A phenylalanine stands out from a loop of the target, a CdiI immunity protein domain-containing protein from Micromonosporaceae. Beside it lies a leucine-rich helical surface edged with acidic residues, the site for a 64-residue minibinder.

Target sequence: MRDTGRWRDCEPDALLARWSGFVESCIRGYKGDAEDYFNDLTARDGLERAMRESALAHFPELDDLRRAVLEIDEEFRRILRTDAFPRAPMDEWWNRGIVSYAGARLVEELSQTYGINIDLV

Starting binder: LRRPLTPEDRHVLALFDRMKREEPEVGERFTATYEEGYAGATPERRRELTRAFRDLAFFRAARR

In silico complex, binder last:
Amino acid sequence: MRDTGRWRDCEPDALLARWSGFVESCIRGYKGDAEDYFNDLTARDGLERAMRESALAHFPELDDLRRAVLEIDEEFRRILRTDAFPRAPMDEWWNRGIVSYAGARLVEELSQTYGINIDLV
Amino acid sequence: LRRPLTPEDRHVLALFDRMKREEPEVGERFTATYEEGYAGATPERRRELTRAFRDLAFFRAARR
Repeated sequence: MRDTGRWRDCEPDALLARWSGFVESCIRGYKGDAEDYFNDLTARDGLERAMRESALAHFPELDDLRRAVLEIDEEFRRILRTDAFPRAPMDEWWNRGIVSYAGARLVEELSQTYGINIDLV
Repeated sequence: LRRPLTPEDRHVLALFDRMKREEPEVGERFTATYEEGYAGATPERRRELTRAFRDLAFFRAARR
């Protein structure tokens, strides 16, 4: 049971930590399945919404967040095959690509469901 | 005119109170800007504001 009585116990974790952890796990060889992978990508959607929030546009803290996100994005882009899903409608770049290698679960599902072959690690 | 705060909204305000104790000018800026946007906003817009401000506050706290 989750502890809900403390400020650190609120369900929302820092999206930056989730994005960083996901990218790090991808660098090592993502061990989850495709559902896990696409669910973990949603952390980046949340970061984008925060970075585009007009009420925060002039906060210097937002500039710091953008720089931190861009550093992690750069790491992810280095292992990402771009345009793996070329028919995806107007989706963001992190949704249109796929990692170039992963663990067995993701590799198998990408091959079987999407016809995409990436390296097993 | 005023609506009850959700648990998520109360959590965000508690984060701002902590920020005020450590860096009063920063905490006051977060609080004032949040409350200004929150007033008169639809429930959907309030959820957007609460989440964005929460995420930026968490980011700032983690950088300490």

All structures and changes in binding here are computed, not measured. Each variant makes one substitution in the template, the best binder so far.

Q: Which way does predicted affinity move with glutamate in place of the binder's Phe59?

A: Sharply downward. This helix 3 phenylalanine rests against target Leu16, Asp64, Leu65 and Ala68, whereas the variant cannot be placed reliably. A negative charge probably suits neither the leucines nor the aspartate.

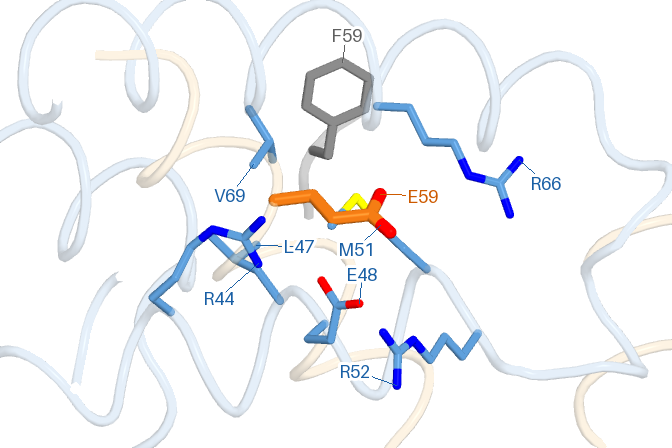
Glutamate (orange) in place of Phe59 (gray), overlaid on the template's pose, with target residues including Leu47, Met51 and Val69 in blue. Only one of the repeated predictions is pictured each time, with dashes for its possible hydrogen bonds; the text goes by what most predictions agree on, which may be fewer bonds.

Q: What is the expected affinity change with glycine in place of the binder's Arg3?

A: An increase, and this variant becomes the template. Neither residue at this loop position holds a target contact. Elsewhere, binder Phe58 trades target Ala14 for Glu11, and binder Ala61 reaches target Trp7, but these shifts do not clearly explain the gain.

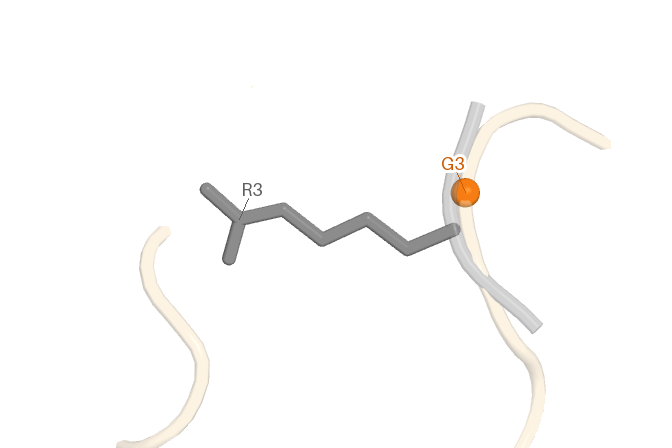
Glycine in place of Arg3, with the earlier binder overlaid on the new pose and no target residue nearby.

Q: Is leucine in place of the binder's Ala52 predicted to enhance binding?

A: No, it greatly reduces predicted binding. The helix 3 alanine touches target Glu53, and leucine adds Ala50 and Leu56. However, the pose shifts, separating binder Phe53 from target Ala55 and binder Leu56 from target Leu62. The extra bulk may act as a wedge.

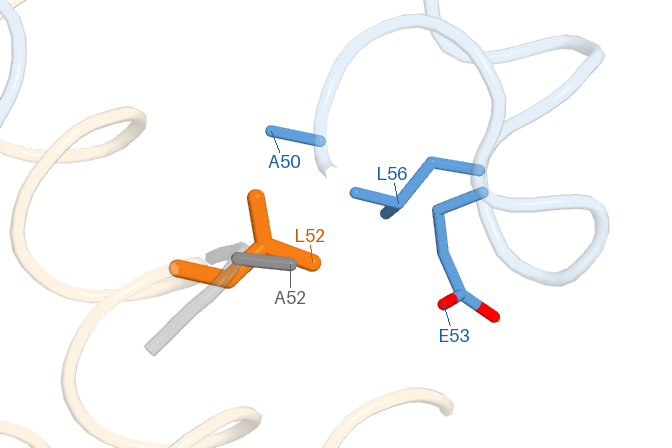
Leucine in place of Ala52, beside target Ala50, Glu53 and Leu56.

Q: Where does modelled affinity go with phenylalanine in place of the binder's Arg21?

A: It stays about level, so the template stands. The helix 1 arginine only grazes target Met1, and phenylalanine finds no lasting partner. Contacts elsewhere move from target Trp7 and Glu11 toward Pro12 and Ala14.

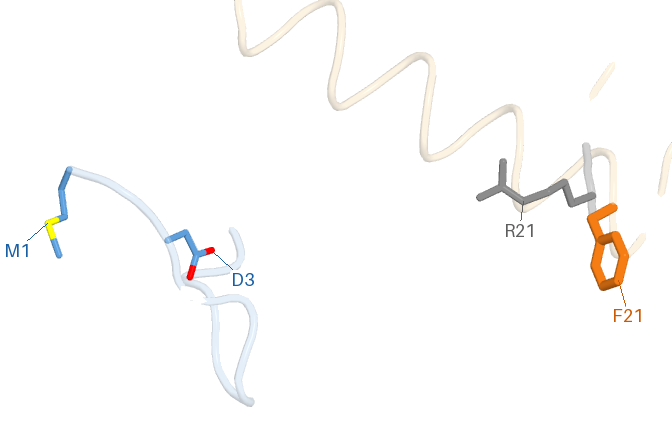
Phenylalanine in place of Arg21, with target Met1 and Asp3.

Q: What affinity change is expected from leucine in place of the binder's Glu22?

A: None to speak of, and leucine is not kept. Neither side chain engages the target steadily from helix 1, which may be why removing the charge matters little.

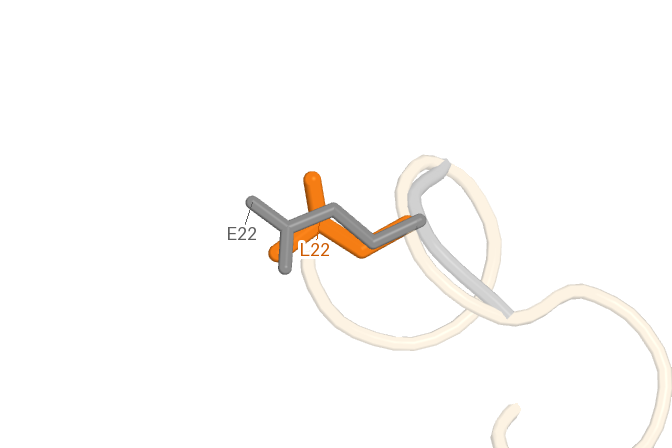
Leucine in place of Glu22, with the earlier binder overlaid on the new pose and no target residue nearby.

Q: Does glutamine in place of the binder's Phe59 enhance computed binding?

A: No, computed binding falls steeply. The template's ring lies against target Leu16, Asp64 and Leu65, while the variant has no dependable pose. Glutamine is neutral, so losing the nonpolar ring seems costly even without an added charge.

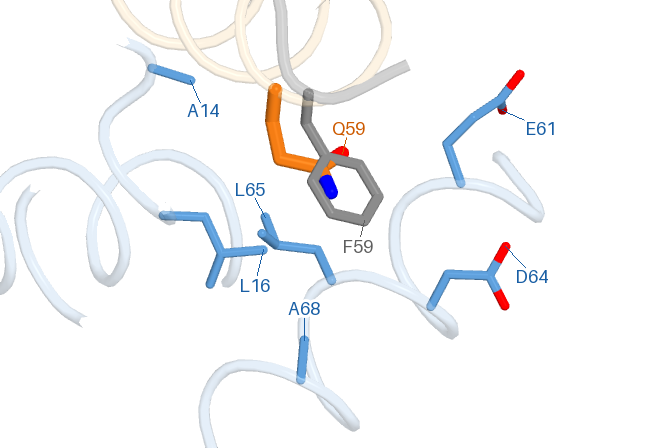
Glutamine in place of Phe59, near target Leu16, Asp64, Leu65 and Ala68.

Q: Which direction does predicted affinity take with glutamate in place of the binder's Val26?

A: Far downward. Valine, in helix 2, just brushes target Glu61, and with glutamate the binder's placement becomes uncertain. Repulsion between the two carboxylates is a plausible cause.

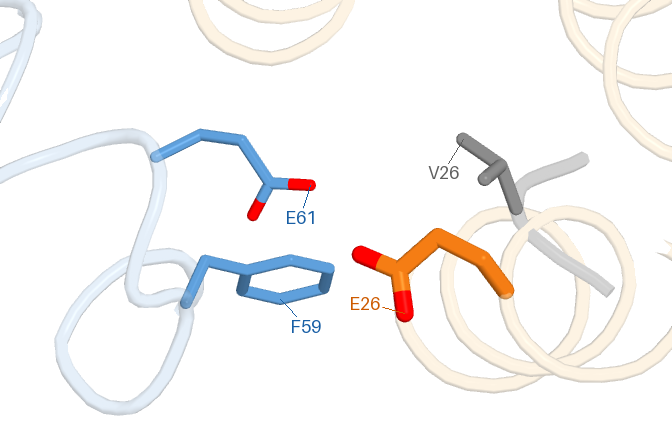
Glutamate in place of Val26, with target Phe59 and Glu61.

Q: What is the expected effect on affinity of asparagine in place of the binder's Arg45?

A: A large decrease. Arginine forms a salt bridge from helix 3 to target Glu53, while the shorter, neutral asparagine makes no stable contact. Binder Glu48 now pairs with target Arg49, and binder Leu49 meets target Glu53, apparently without making up the loss.

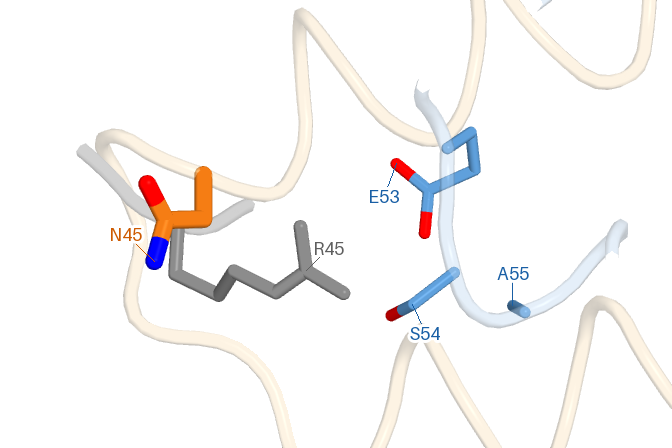
Asparagine in place of Arg45, with target Glu53, Ser54 and Ala55.

Q: Does tyrosine in place of the binder's Ala52 strengthen modelled binding?

A: No, modelled binding is much weaker. Alanine fits against target Glu53, but tyrosine leaves the binder without a convincing pose. Together with the leucine result, this suggests there is room only for a small side chain.

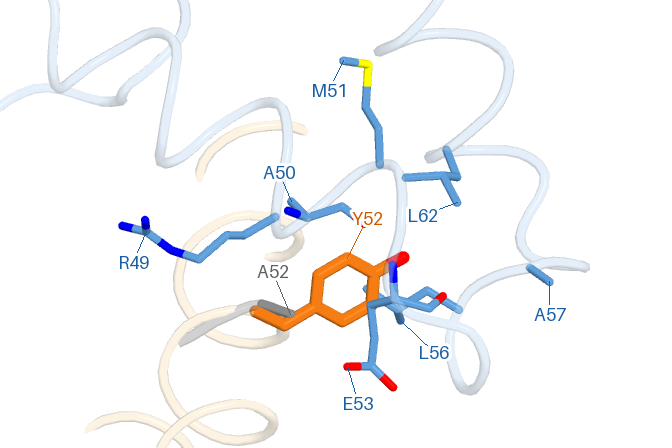
Tyrosine in place of Ala52, overlaid on the template's pose, near target Ala50, Glu53 and Leu56.

Q: Which way does computed affinity move with arginine in place of the binder's Glu22?

A: Hardly at all, and glutamate stays. Arginine also lacks a regular target partner. Acidic, nonpolar and basic residues fare alike here, as suits a position outside the interface.

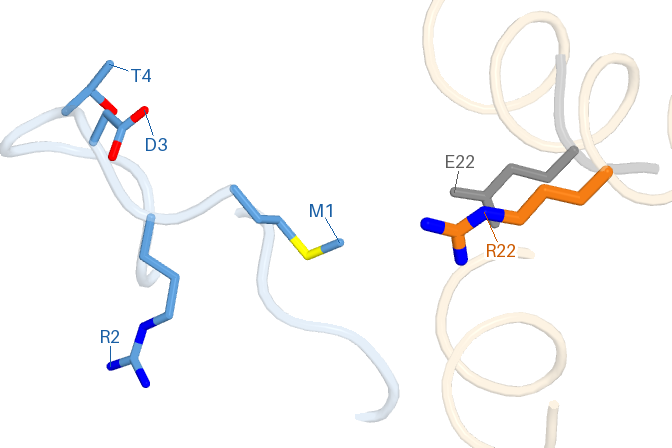
Arginine in place of Glu22, with target Met1, Arg2, Asp3 and Thr4.

Q: What change in affinity is expected with tryptophan in place of the binder's Asp55?

A: A steep decrease. Aspartate, in helix 3, lies against target Leu15, and no trustworthy pose emerges with tryptophan. Its double ring may be too large for the space.

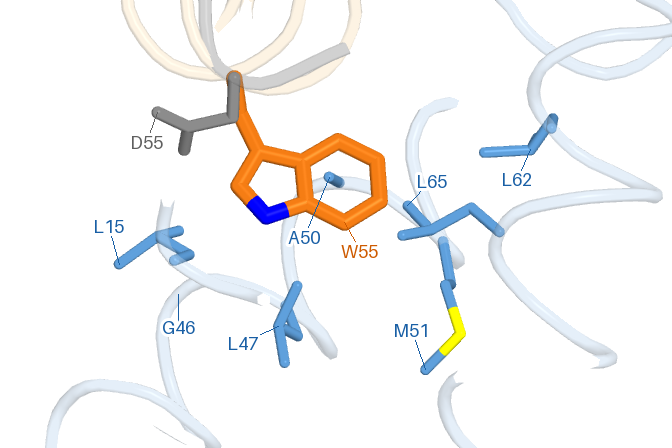
Tryptophan in place of Asp55, overlaid on the template's pose, near target Leu15, Leu47 and Ala50.

Q: Is glutamine in place of the binder's Phe58 predicted to enhance binding?

A: Yes, predicted binding improves, and glutamine joins Gly3 in the template. The helix 3 phenylalanine leans on target Trp7 and Glu11, whereas glutamine only skims Pro12 and Ala14. Binder Ala61 also leaves target Trp7. A polar residue may suit this edge of the site, though the contacts alone do not explain the gain.

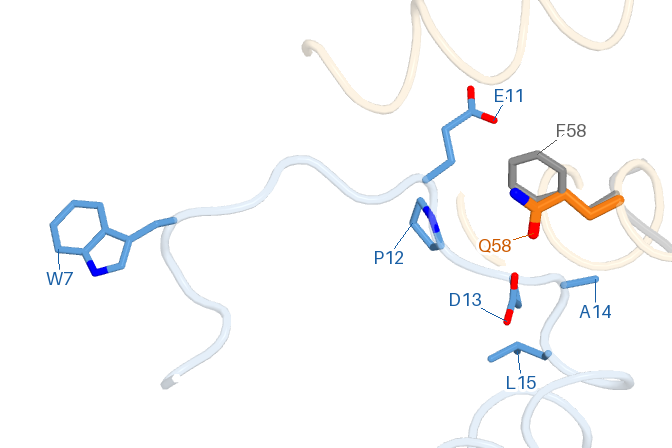
Glutamine in place of Phe58, near target Trp7, Glu11, Pro12 and Ala14.

Q: Where does predicted affinity go with valine in place of the binder's Asp55?

A: Upward, and the template takes on valine. It keeps the contact with target Leu15 and adds target Ala50, which binder Ala52 now touches too. A compact nonpolar residue probably matches this patch better than charged aspartate or bulky tryptophan.

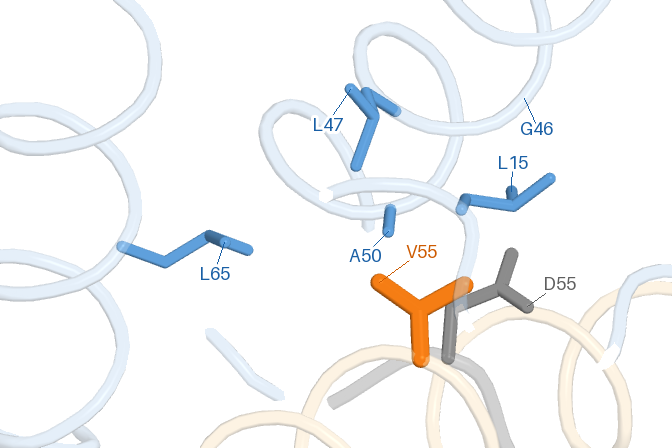
Valine in place of Asp55, near target Leu15, Leu47 and Ala50.

Q: What is the expected affinity change with aspartate in place of the binder's Arg63?

A: Essentially none, so arginine remains. It touches target Asp64 from the end of helix 3, and aspartate gives up that contact, which seems to contribute little.

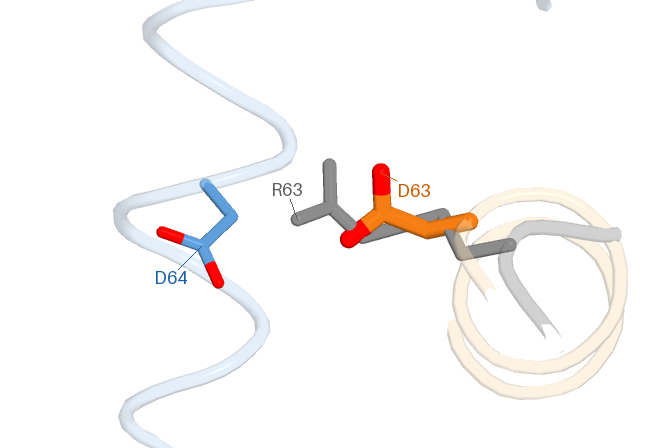
Aspartate in place of Arg63, with the earlier binder overlaid on the new pose, beside target Asp64.

Q: Does isoleucine in place of the binder's Phe59 enhance modelled binding?

A: No, it greatly reduces modelled binding. Isoleucine retains target Asp64 and Leu65 and picks up Trp7, but loses Leu16 and Ala68. New contacts elsewhere, including a salt bridge from binder Arg54 to target Glu11, do not compensate. Being nonpolar seems insufficient here without the ring's size and shape.

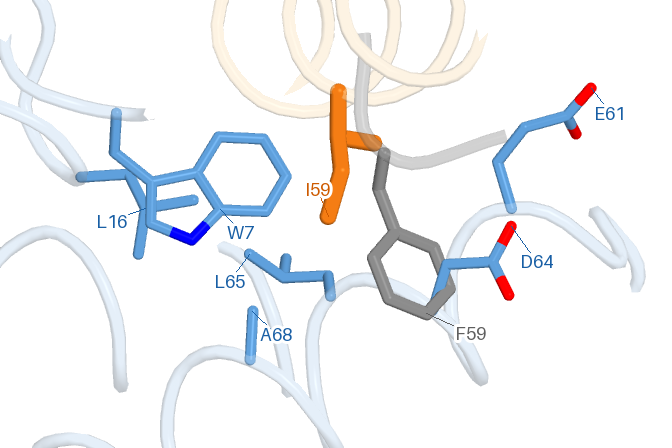
Isoleucine in place of Phe59, near target Trp7, Leu16, Asp64, Leu65 and Ala68.

Q: Which direction does computed affinity take with asparagine in place of the binder's Phe30?

A: Steeply downward. This helix 2 ring presses against target Phe59 and Glu61, and the variant has no well-defined pose. A small amide probably cannot replace the packing between two aromatic side chains.

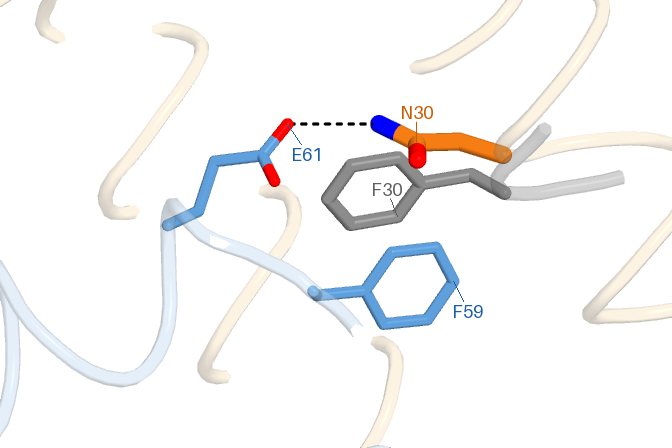
Asparagine in place of Phe30, with target Phe59 and Glu61.

The best design carries glycine in place of Arg3, valine in place of Asp55 and glutamine in place of Phe58, and is predicted to bind far better than the start.

Its sequence: LRGPLTPEDRHVLALFDRMKREEPEVGERFTATYEEGYAGATPERRRELTRAFRVLAQFRAARR

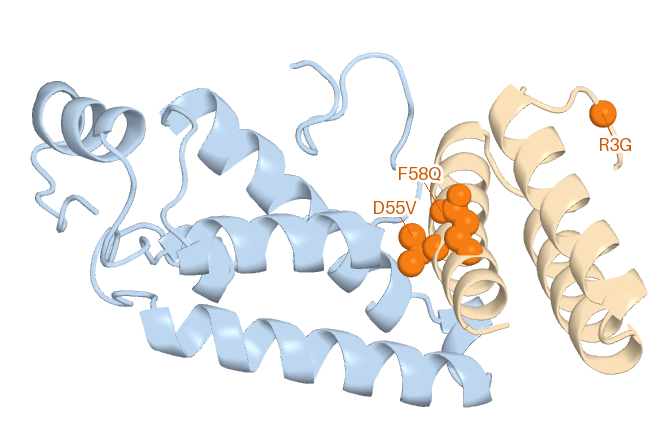
The final complex, with the target pale blue, the binder pale orange and the substituted side chains as orange spheres.

The predictions favor a binder that surrounds the target's Phe59 with Arg29, Phe30 and Thr33 from helix 2 and Phe53 and Leu56 from helix 3. Binder Leu56 also reaches target Leu56, Leu62 and Leu65, although of these five binder positions only 30 is varied. Along the binder, they favor phenylalanine at 30 and 59, a small residue at 52 and a compact nonpolar one at 55. Glutamine at 58 and glycine at 3 are preferred for less clear reasons.

Around this core, binder arginines meet the target's acids: Arg45 pairs with Glu53, Arg29 and Arg60 with Glu61, and Arg54 with Asp13. Binder positions 21, 22 and 63 tolerate the substitutions tried. The predictions argue against losing Arg45, replacing the ring at 30 or 59, crowding 52 or 55, or putting an acid at 26 beside the target's Glu61.